# Antibody edits against an H-family small, acid-soluble spore protein

A tyrosine on one of the target's loops stands out at this site, meeting several side chains of the antibody's light chain. The target is a small, acid-soluble spore protein of the H family from Paenibacillus, and the binder is an antibody Fv. All structures and outcomes here reflect a computer model's reading of the interface, not an experiment.

Target: MDVNRAQEIVDSPKEFVVQLNNKEVWIDSVDSTTKTATVHERSGDYQASKTVRVDQLKELGEADNRM

Starting antibody: VH: EVKLQESGPSLVKPSQTLSLTCSVTGDSFSYNSWSWIRQFPGNRLEYMGFVDDYGNPTYNPSLKSRISITRDTSKNQYYLDLNSVTTEDTAVYYCANSRLKYWGQGTTVTVSS VL: DIELTQSPATLSVTPGNSVSISCRASQSLLNENGKNVLFWYQQKSHESPRLLIKYVTNLQSGIPSRFSGSGSGTDFTLSINSVETEDLAVYFCQQGFTKSLTFGGGTKLEIK

The two are predicted to dock like this:
Amino acid sequence: MDVNRAQEIVDSPKEFVVQLNNKEVWIDSVDSTTKTATVHERSGDYQASKTVRVDQLKELGEADNRM
Amino acid sequence: EVKLQESGPSLVKPSQTLSLTCSVTGDSFSYNSWSWIRQFPGNRLEYMGFVDDYGNPTYNPSLKSRISITRDTSKNQYYLDLNSVTTEDTAVYYCANSRLKYWGQGTTVTVSS
Amino acid sequence: DIELTQSPATLSVTPGNSVSISCRASQSLLNENGKNVLFWYQQKSHESPRLLIKYVTNLQSGIPSRFSGSGSGTDFTLSINSVETEDLAVYFCQQGFTKSLTFGGGTKLEIK
């Protein structure tokens, strides 16, 4: 994904399914200067949280069950 | 606009079960992990646990014998049950997303005879 | 559980002056990828906590640039440069290094 989309996801109250190397992750922050993001696994395990390039992230979709 | 709102009784008698609901209005987040946090008189915050986006809970070890966190994704709700309460469970109860960025307003629960 | 010890418990400051709040962890919060998993929150009277900073230094959108964080391992600091009257609040550190998340005891910032 691009940096602007990653920043929109971080700033959104909605949760979006994001993938890094076939693992689902949460985006915690984005650095638009370096085009990187800090992510952690969706299980809430911050021990493996890391900074990756935003272009390594794939958006799988919005978790949307609107009534 | 997304809002998280806690609801449930404001007064619970000792030895009863405290049951709270967190409702989401506006948008859905069925893939979210959901947390409960409480704040005691005197400001101390205690993380109680969360339920992940697959429905699997993780609990604070100090509470694990008494706590249940569950969800109903079709209603955009998740639930806290705390068994066998005492006056020491008197607190403000918050729901929040697992990243603790978005919090409800909190609901005050008093445990008293 | 990881204990977080904040100091001081209460801090009084004149507007325009700077302050620092300490958070000490009972074990290192540095993860295998070089990230310190410590966050800072602000809680104003009658409000829920507000996330200020992720991973020691990452200032959240909408938070004034007078807030900053520093530290590594077990010792962390929240700094507020040129305190404003709206900064009257209780400040908490929080570790996410384990799934048993814990908070510091809080530091009450009073404005003189």

Numbering runs sequentially along each chain. Antibody residues are marked heavy or light, and all others belong to the target. Each design is built on and compared with the current lead, initially the starting antibody.

## 1. Heavy F29E

Q: Heavy F29, in CDR-H1, has no lasting contact with the target. What does F29E do?

A: Predicted binding is reduced, and the complex has no reliable placement. The phenylalanine may support its loop from within, a job poorly suited to a charge.

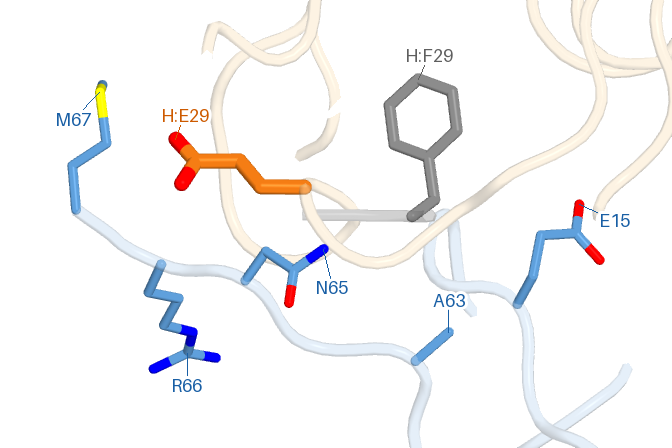
Heavy F29E laid onto the earlier pose near E15, A63 and R66, with the old side chain gray, the new one orange and target residues blue. Dashes in these pictures mark polar contacts in a single prediction; only those that persist from model to model count as bonds in the text.

## 2. Light K54M/N58Q

Q: Light K54, in the framework, forms a salt bridge with D28, and light N58, in CDR-L2, hydrogen-bonds to S29. How does K54M/N58Q fare?

A: Computed binding goes up sharply, making this the current lead. Light M54 rests against D28 without the salt bridge, while light Q58 hydrogen-bonds to both S29 and T38. Glutamine's extra reach may help, but neither edit can be credited alone.

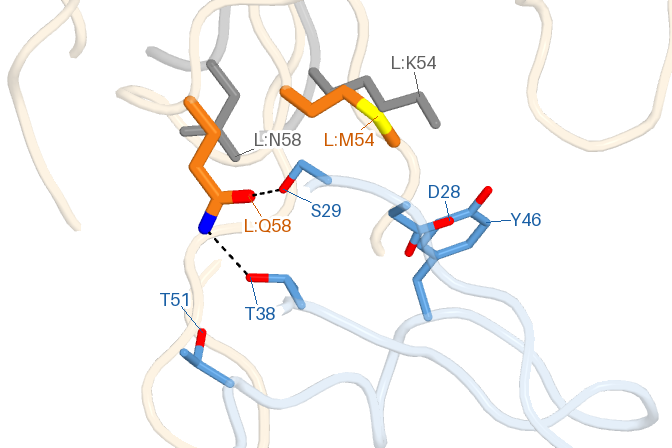
Light K54M/N58Q beside D28, S29 and T38.

## 3. Heavy Y54W/Y102R, light F39L

Q: Heavy Y54 (CDR-H2) grazes R66, heavy Y102 (CDR-H3) lies against P13, and light F39 (CDR-L1) meets the loop tyrosine, Y46. What follows from heavy Y54W/Y102R with light F39L?

A: The calculation strongly disfavors the set and finds no dependable pose. Losing two aromatic contacts could be responsible, as could the bulkier tryptophan.

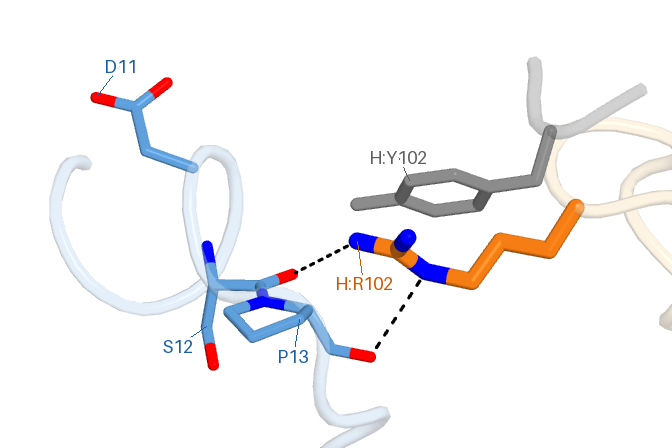
Heavy Y102R near D11, S12 and P13.

## 4. Heavy R99L, light E32L

Q: Heavy R99 (CDR-H3) pairs with E15. Light E32 (CDR-L1) touches Q47 and A48, bonding backbone to backbone with Q47. What if both become leucine?

A: Predicted binding is greatly reduced, with the pose left uncertain. Leucine cannot replace the salt bridge, a plausible cause, though the light edit may contribute.

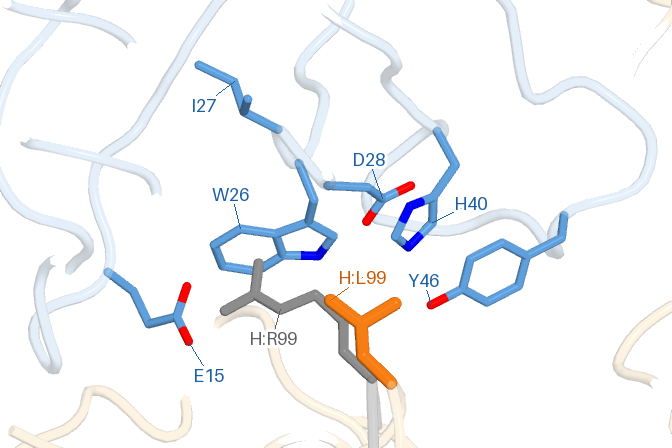
Heavy R99L laid onto the earlier pose near E15, W26 and H40.

## 5. Heavy Y102H, light Y55W

Q: Heavy Y102 touches P13. Light Y55 (CDR-L2) nestles among D28, T38, Y46 and S49, hydrogen-bonding to D28 and S49. How do heavy Y102H and light Y55W compare?

A: Computed binding goes down steeply, and no trustworthy pose emerges. Tryptophan may be too large for this niche, but the histidine's effect cannot be separated out.

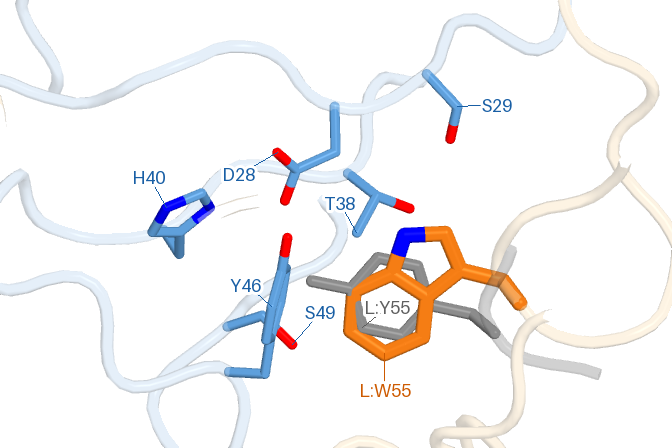
Light Y55W among D28, T38, Y46 and S49.

## 6. Heavy R99Y

Q: Heavy R99 makes the salt bridge to E15. What happens with R99Y alone?

A: It is heavily disfavored by the calculation, and the binder's position becomes unclear. Like leucine, tyrosine is neutral, so this acidic patch probably wants a positive charge.

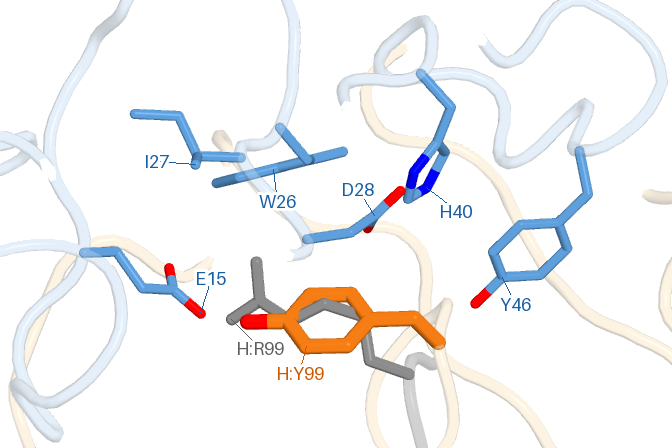
Heavy R99Y near E15, W26, D28 and H40.

## 7. Light N33V

Q: Light N33 (CDR-L1) hydrogen-bonds to the backbone of A48 and S49 and touches K50. What is the effect of N33V?

A: Predicted binding is much reduced, without a convincing pose. Valine's side chain cannot hydrogen-bond, which likely loosens the hold on this target loop.

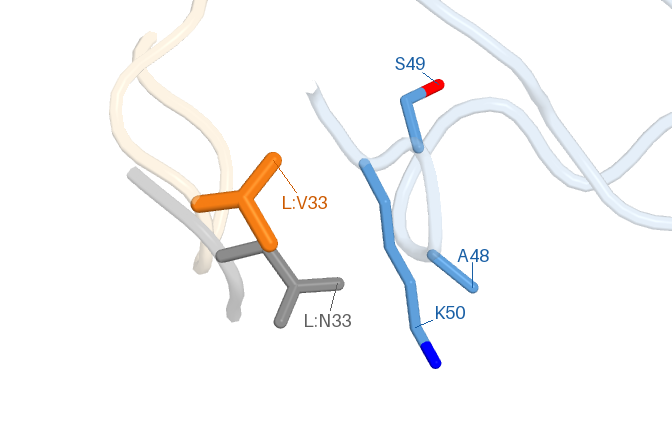
Light N33V beside A48, S49 and K50.

## 8. Light Y55F/F97L

Q: Light Y55 hydrogen-bonds to D28 and S49. Light F97 (CDR-L3) leans on Q47 and bonds to it through its own backbone. Where does Y55F/F97L land?

A: Predicted binding is essentially unchanged, and the current lead stays. Light F55 keeps all four neighbors but loses the hydrogen bonds, while light L97 preserves both Q47 contacts. Light Q58 trades its bonds to S29 and T38 for one to the V30 backbone. The tyrosine's hydroxyl appears dispensable here.

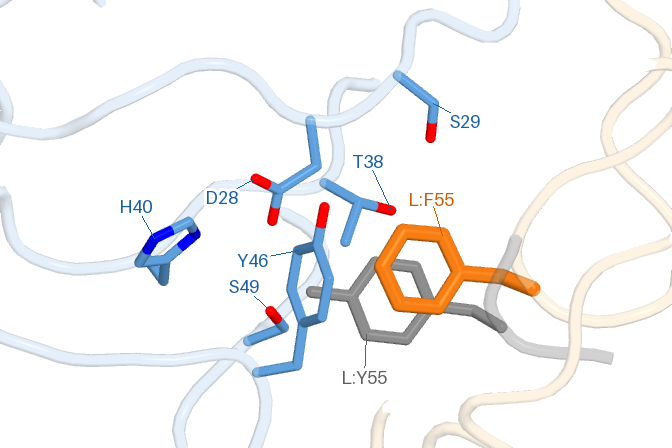
Light Y55F among D28, T38, Y46 and S49.

## 9. Heavy N32G, light V37Y

Q: In the current lead, heavy N32 (CDR-H1) makes no consistent contact, and light V37 (CDR-L1) sits against Y46. What comes of heavy N32G with light V37Y?

A: Computed binding goes far down, leaving the pose unresolved. The new tyrosine might crowd Y46, or glycine might loosen the heavy loop.

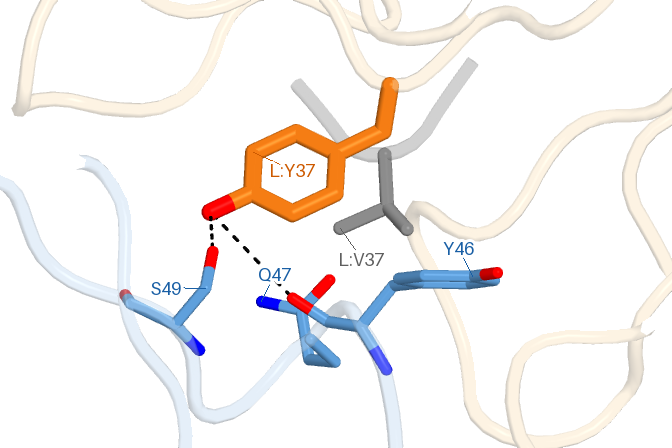
Light V37Y near Y46, Q47 and S49.

## 10. Light Y55G

Q: Light Y55 fills the space between D28, T38, Y46 and S49. How does Y55G perform?

A: The calculation disfavors it by a wide margin and settles on no firm pose. Since phenylalanine is tolerated, the ring's packing is probably what matters.

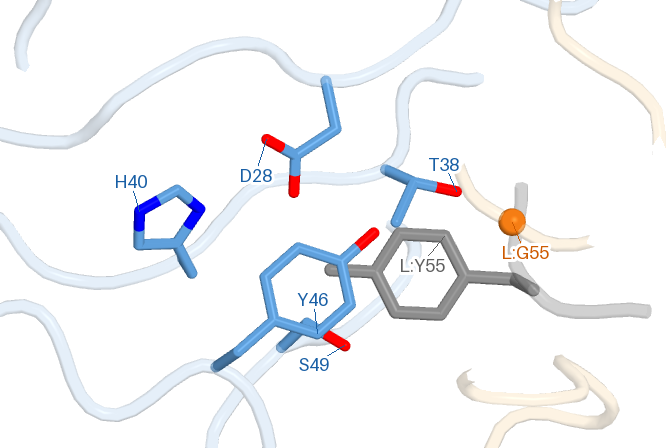
Light Y55G with D28, T38, Y46 and S49.

## 11. Heavy Y54N

Q: Heavy Y54 only brushes R66. What does Y54N bring?

A: Predicted binding is improved, and this becomes the current lead. Heavy N54 has no regular target contact, although heavy R99 now lies against W26. The contacts offer no clear explanation.

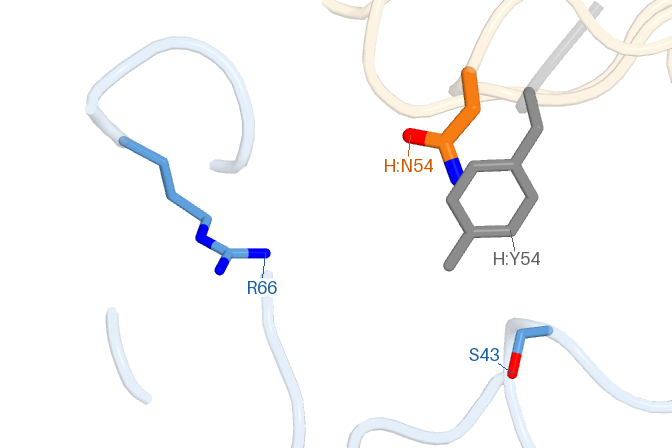
Heavy Y54N near S43 and R66.

## 12. Heavy S98N, light G96A/F97I

Q: Heavy S98 (CDR-H3) has no persistent contact, light G96 (CDR-L3) skims Y46, and light F97 holds Q47. What about heavy S98N with light G96A/F97I?

A: Computed binding stays about level, so the edits are not kept. Light A96 meets Y46, light I97 retains the Q47 contacts, and heavy N98 grazes E15, W26 and Y46. Heavy R99 swaps W26 and H40 for D28, so gains and losses may cancel.

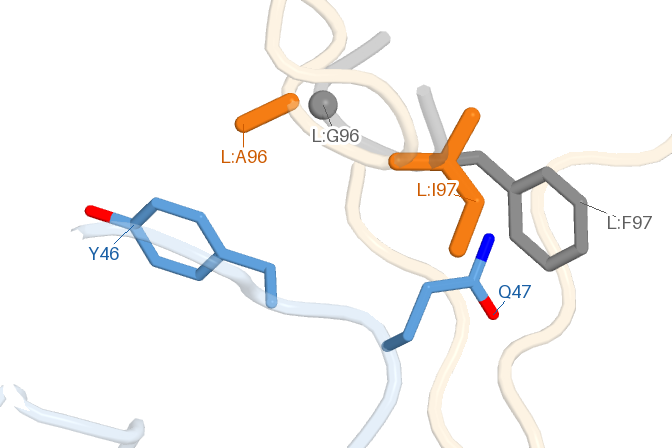
Light G96A/F97I beside Y46 and Q47.

## 13. Heavy N32D

Q: Heavy N32 now rests against E15. How does the similarly shaped N32D fare?

A: Predicted binding is sharply reduced. The pose shifts, heavy D32 has no stable contact, and light E32 loses Q47 and A48, though heavy R99 gains a salt bridge to D28. Repulsion from E15 is a likely cause.

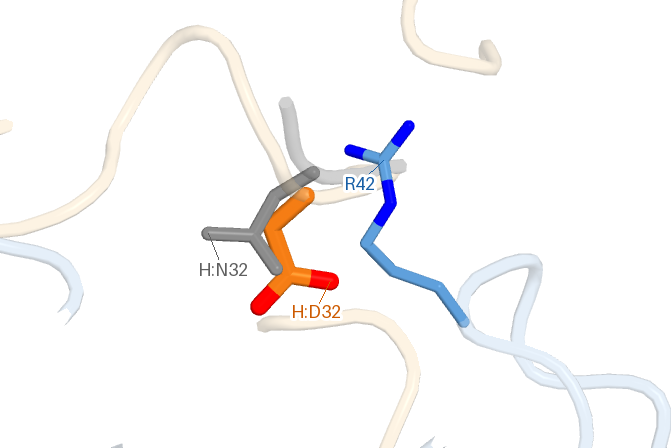
Heavy N32D near R42, with the old binder laid onto the new pose.

## 14. Light K35V/Q58N/F97L

Q: Light K35 (CDR-L1) hydrogen-bonds to T51, light Q58 to S29 and T38, and light F97 contacts Q47. What results from K35V/Q58N/F97L?

A: Computed binding goes down. Light V35 touches K50 instead of T51, light N58 keeps S29 but misses T38, and light L97 scarcely reaches Q47. Any of these losses could contribute.

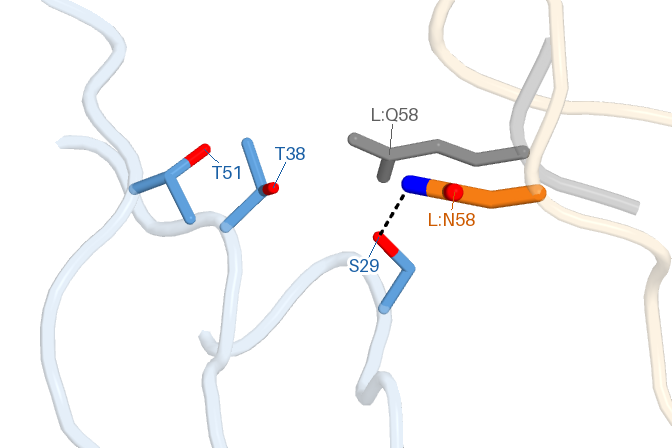
Light Q58N near S29, T38 and T51.

## 15. Heavy N32D, light F97I

Q: Heavy N32 adjoins E15, and light F97 adjoins Q47. What happens when heavy N32D comes with light F97I?

A: The pair is disfavored by the calculation. Heavy D32 touches W26 but sits close to the like charge of E15, and light I97 only skims Q47. This again suggests that an acid is unwelcome beside E15.

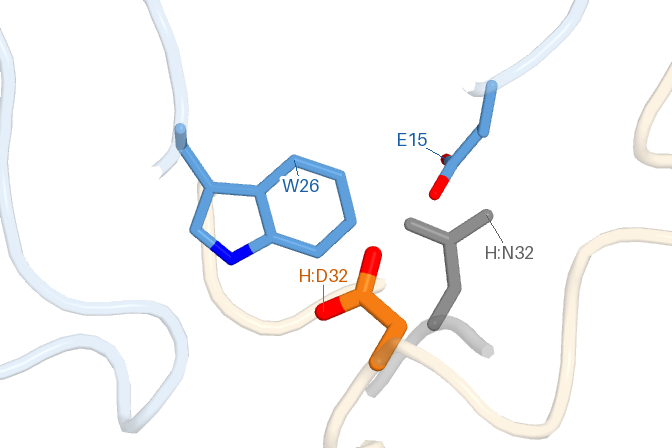
Heavy N32D beside E15 and W26.

## 16. Heavy D52N, light K35L/F97I

Q: Heavy D52 (CDR-H2) makes no sustained contact, light K35 bonds to T51, and light F97 holds Q47. How does heavy D52N with light K35L/F97I do?

A: Predicted binding is improved, giving a new current lead. Light L35 lies along S49 and K50, light I97 touches Q47 without the backbone bond, and heavy N52 stays out of contact. Removing a positive charge near K50 cannot be the whole story, since K35V does so too in design 14. Leucine's packing may help, but no edit is isolated.

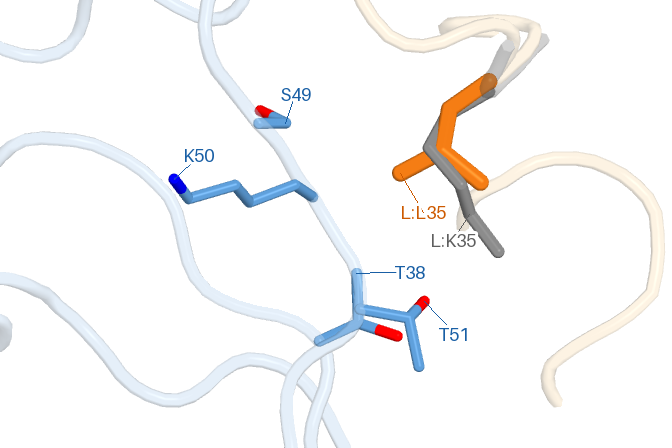
Light K35L near S49, K50 and T51.

## What this target wants

Design 16 is the overall best, carrying heavy D52N/Y54N and light K35L/K54M/N58Q/F97I. Its modelled interface is confident, and its predicted binding is greatly improved over the start.

Final antibody: VH: EVKLQESGPSLVKPSQTLSLTCSVTGDSFSYNSWSWIRQFPGNRLEYMGFVNDNGNPTYNPSLKSRISITRDTSKNQYYLDLNSVTTEDTAVYYCANSRLKYWGQGTTVTVSS VL: DIELTQSPATLSVTPGNSVSISCRASQSLLNENGLNVLFWYQQKSHESPRLLIMYVTQLQSGIPSRFSGSGSGTDFTLSINSVETEDLAVYFCQQGITKSLTFGGGTKLEIK

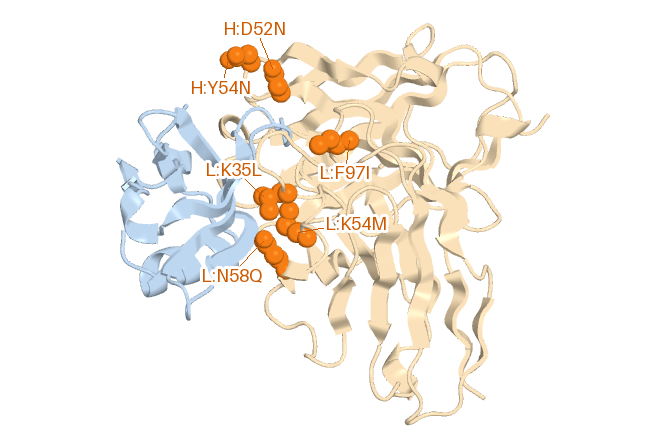
The final complex, with the target pale blue, the binder pale orange and side chains that differ from the start as orange spheres.

The predictions favor arginine at heavy 99 to pair with E15, a tyrosine or phenylalanine ring at light 55 beside Y46, and asparagine at light 33 to bond with the target's loop backbone. Heavy 32 does better with a neutral amide than an acid, and heavy 54 with asparagine than tyrosine.

Methionine at light 54 and glutamine at light 58 are favored as a pair. Heavy N52, light L35 and light I97 are likewise supported only as a group. Heavy Y31 and D53 at R42, and light N31 along the Y46 loop, also carry the modelled interface but are never varied.

The calculations advise against an acid at heavy 29 or 32, losing the charge at heavy 99, valine at light 33, and removing the ring at light 55. Larger side chains at light 37 or 55 also look risky, though those edits appear only in combination.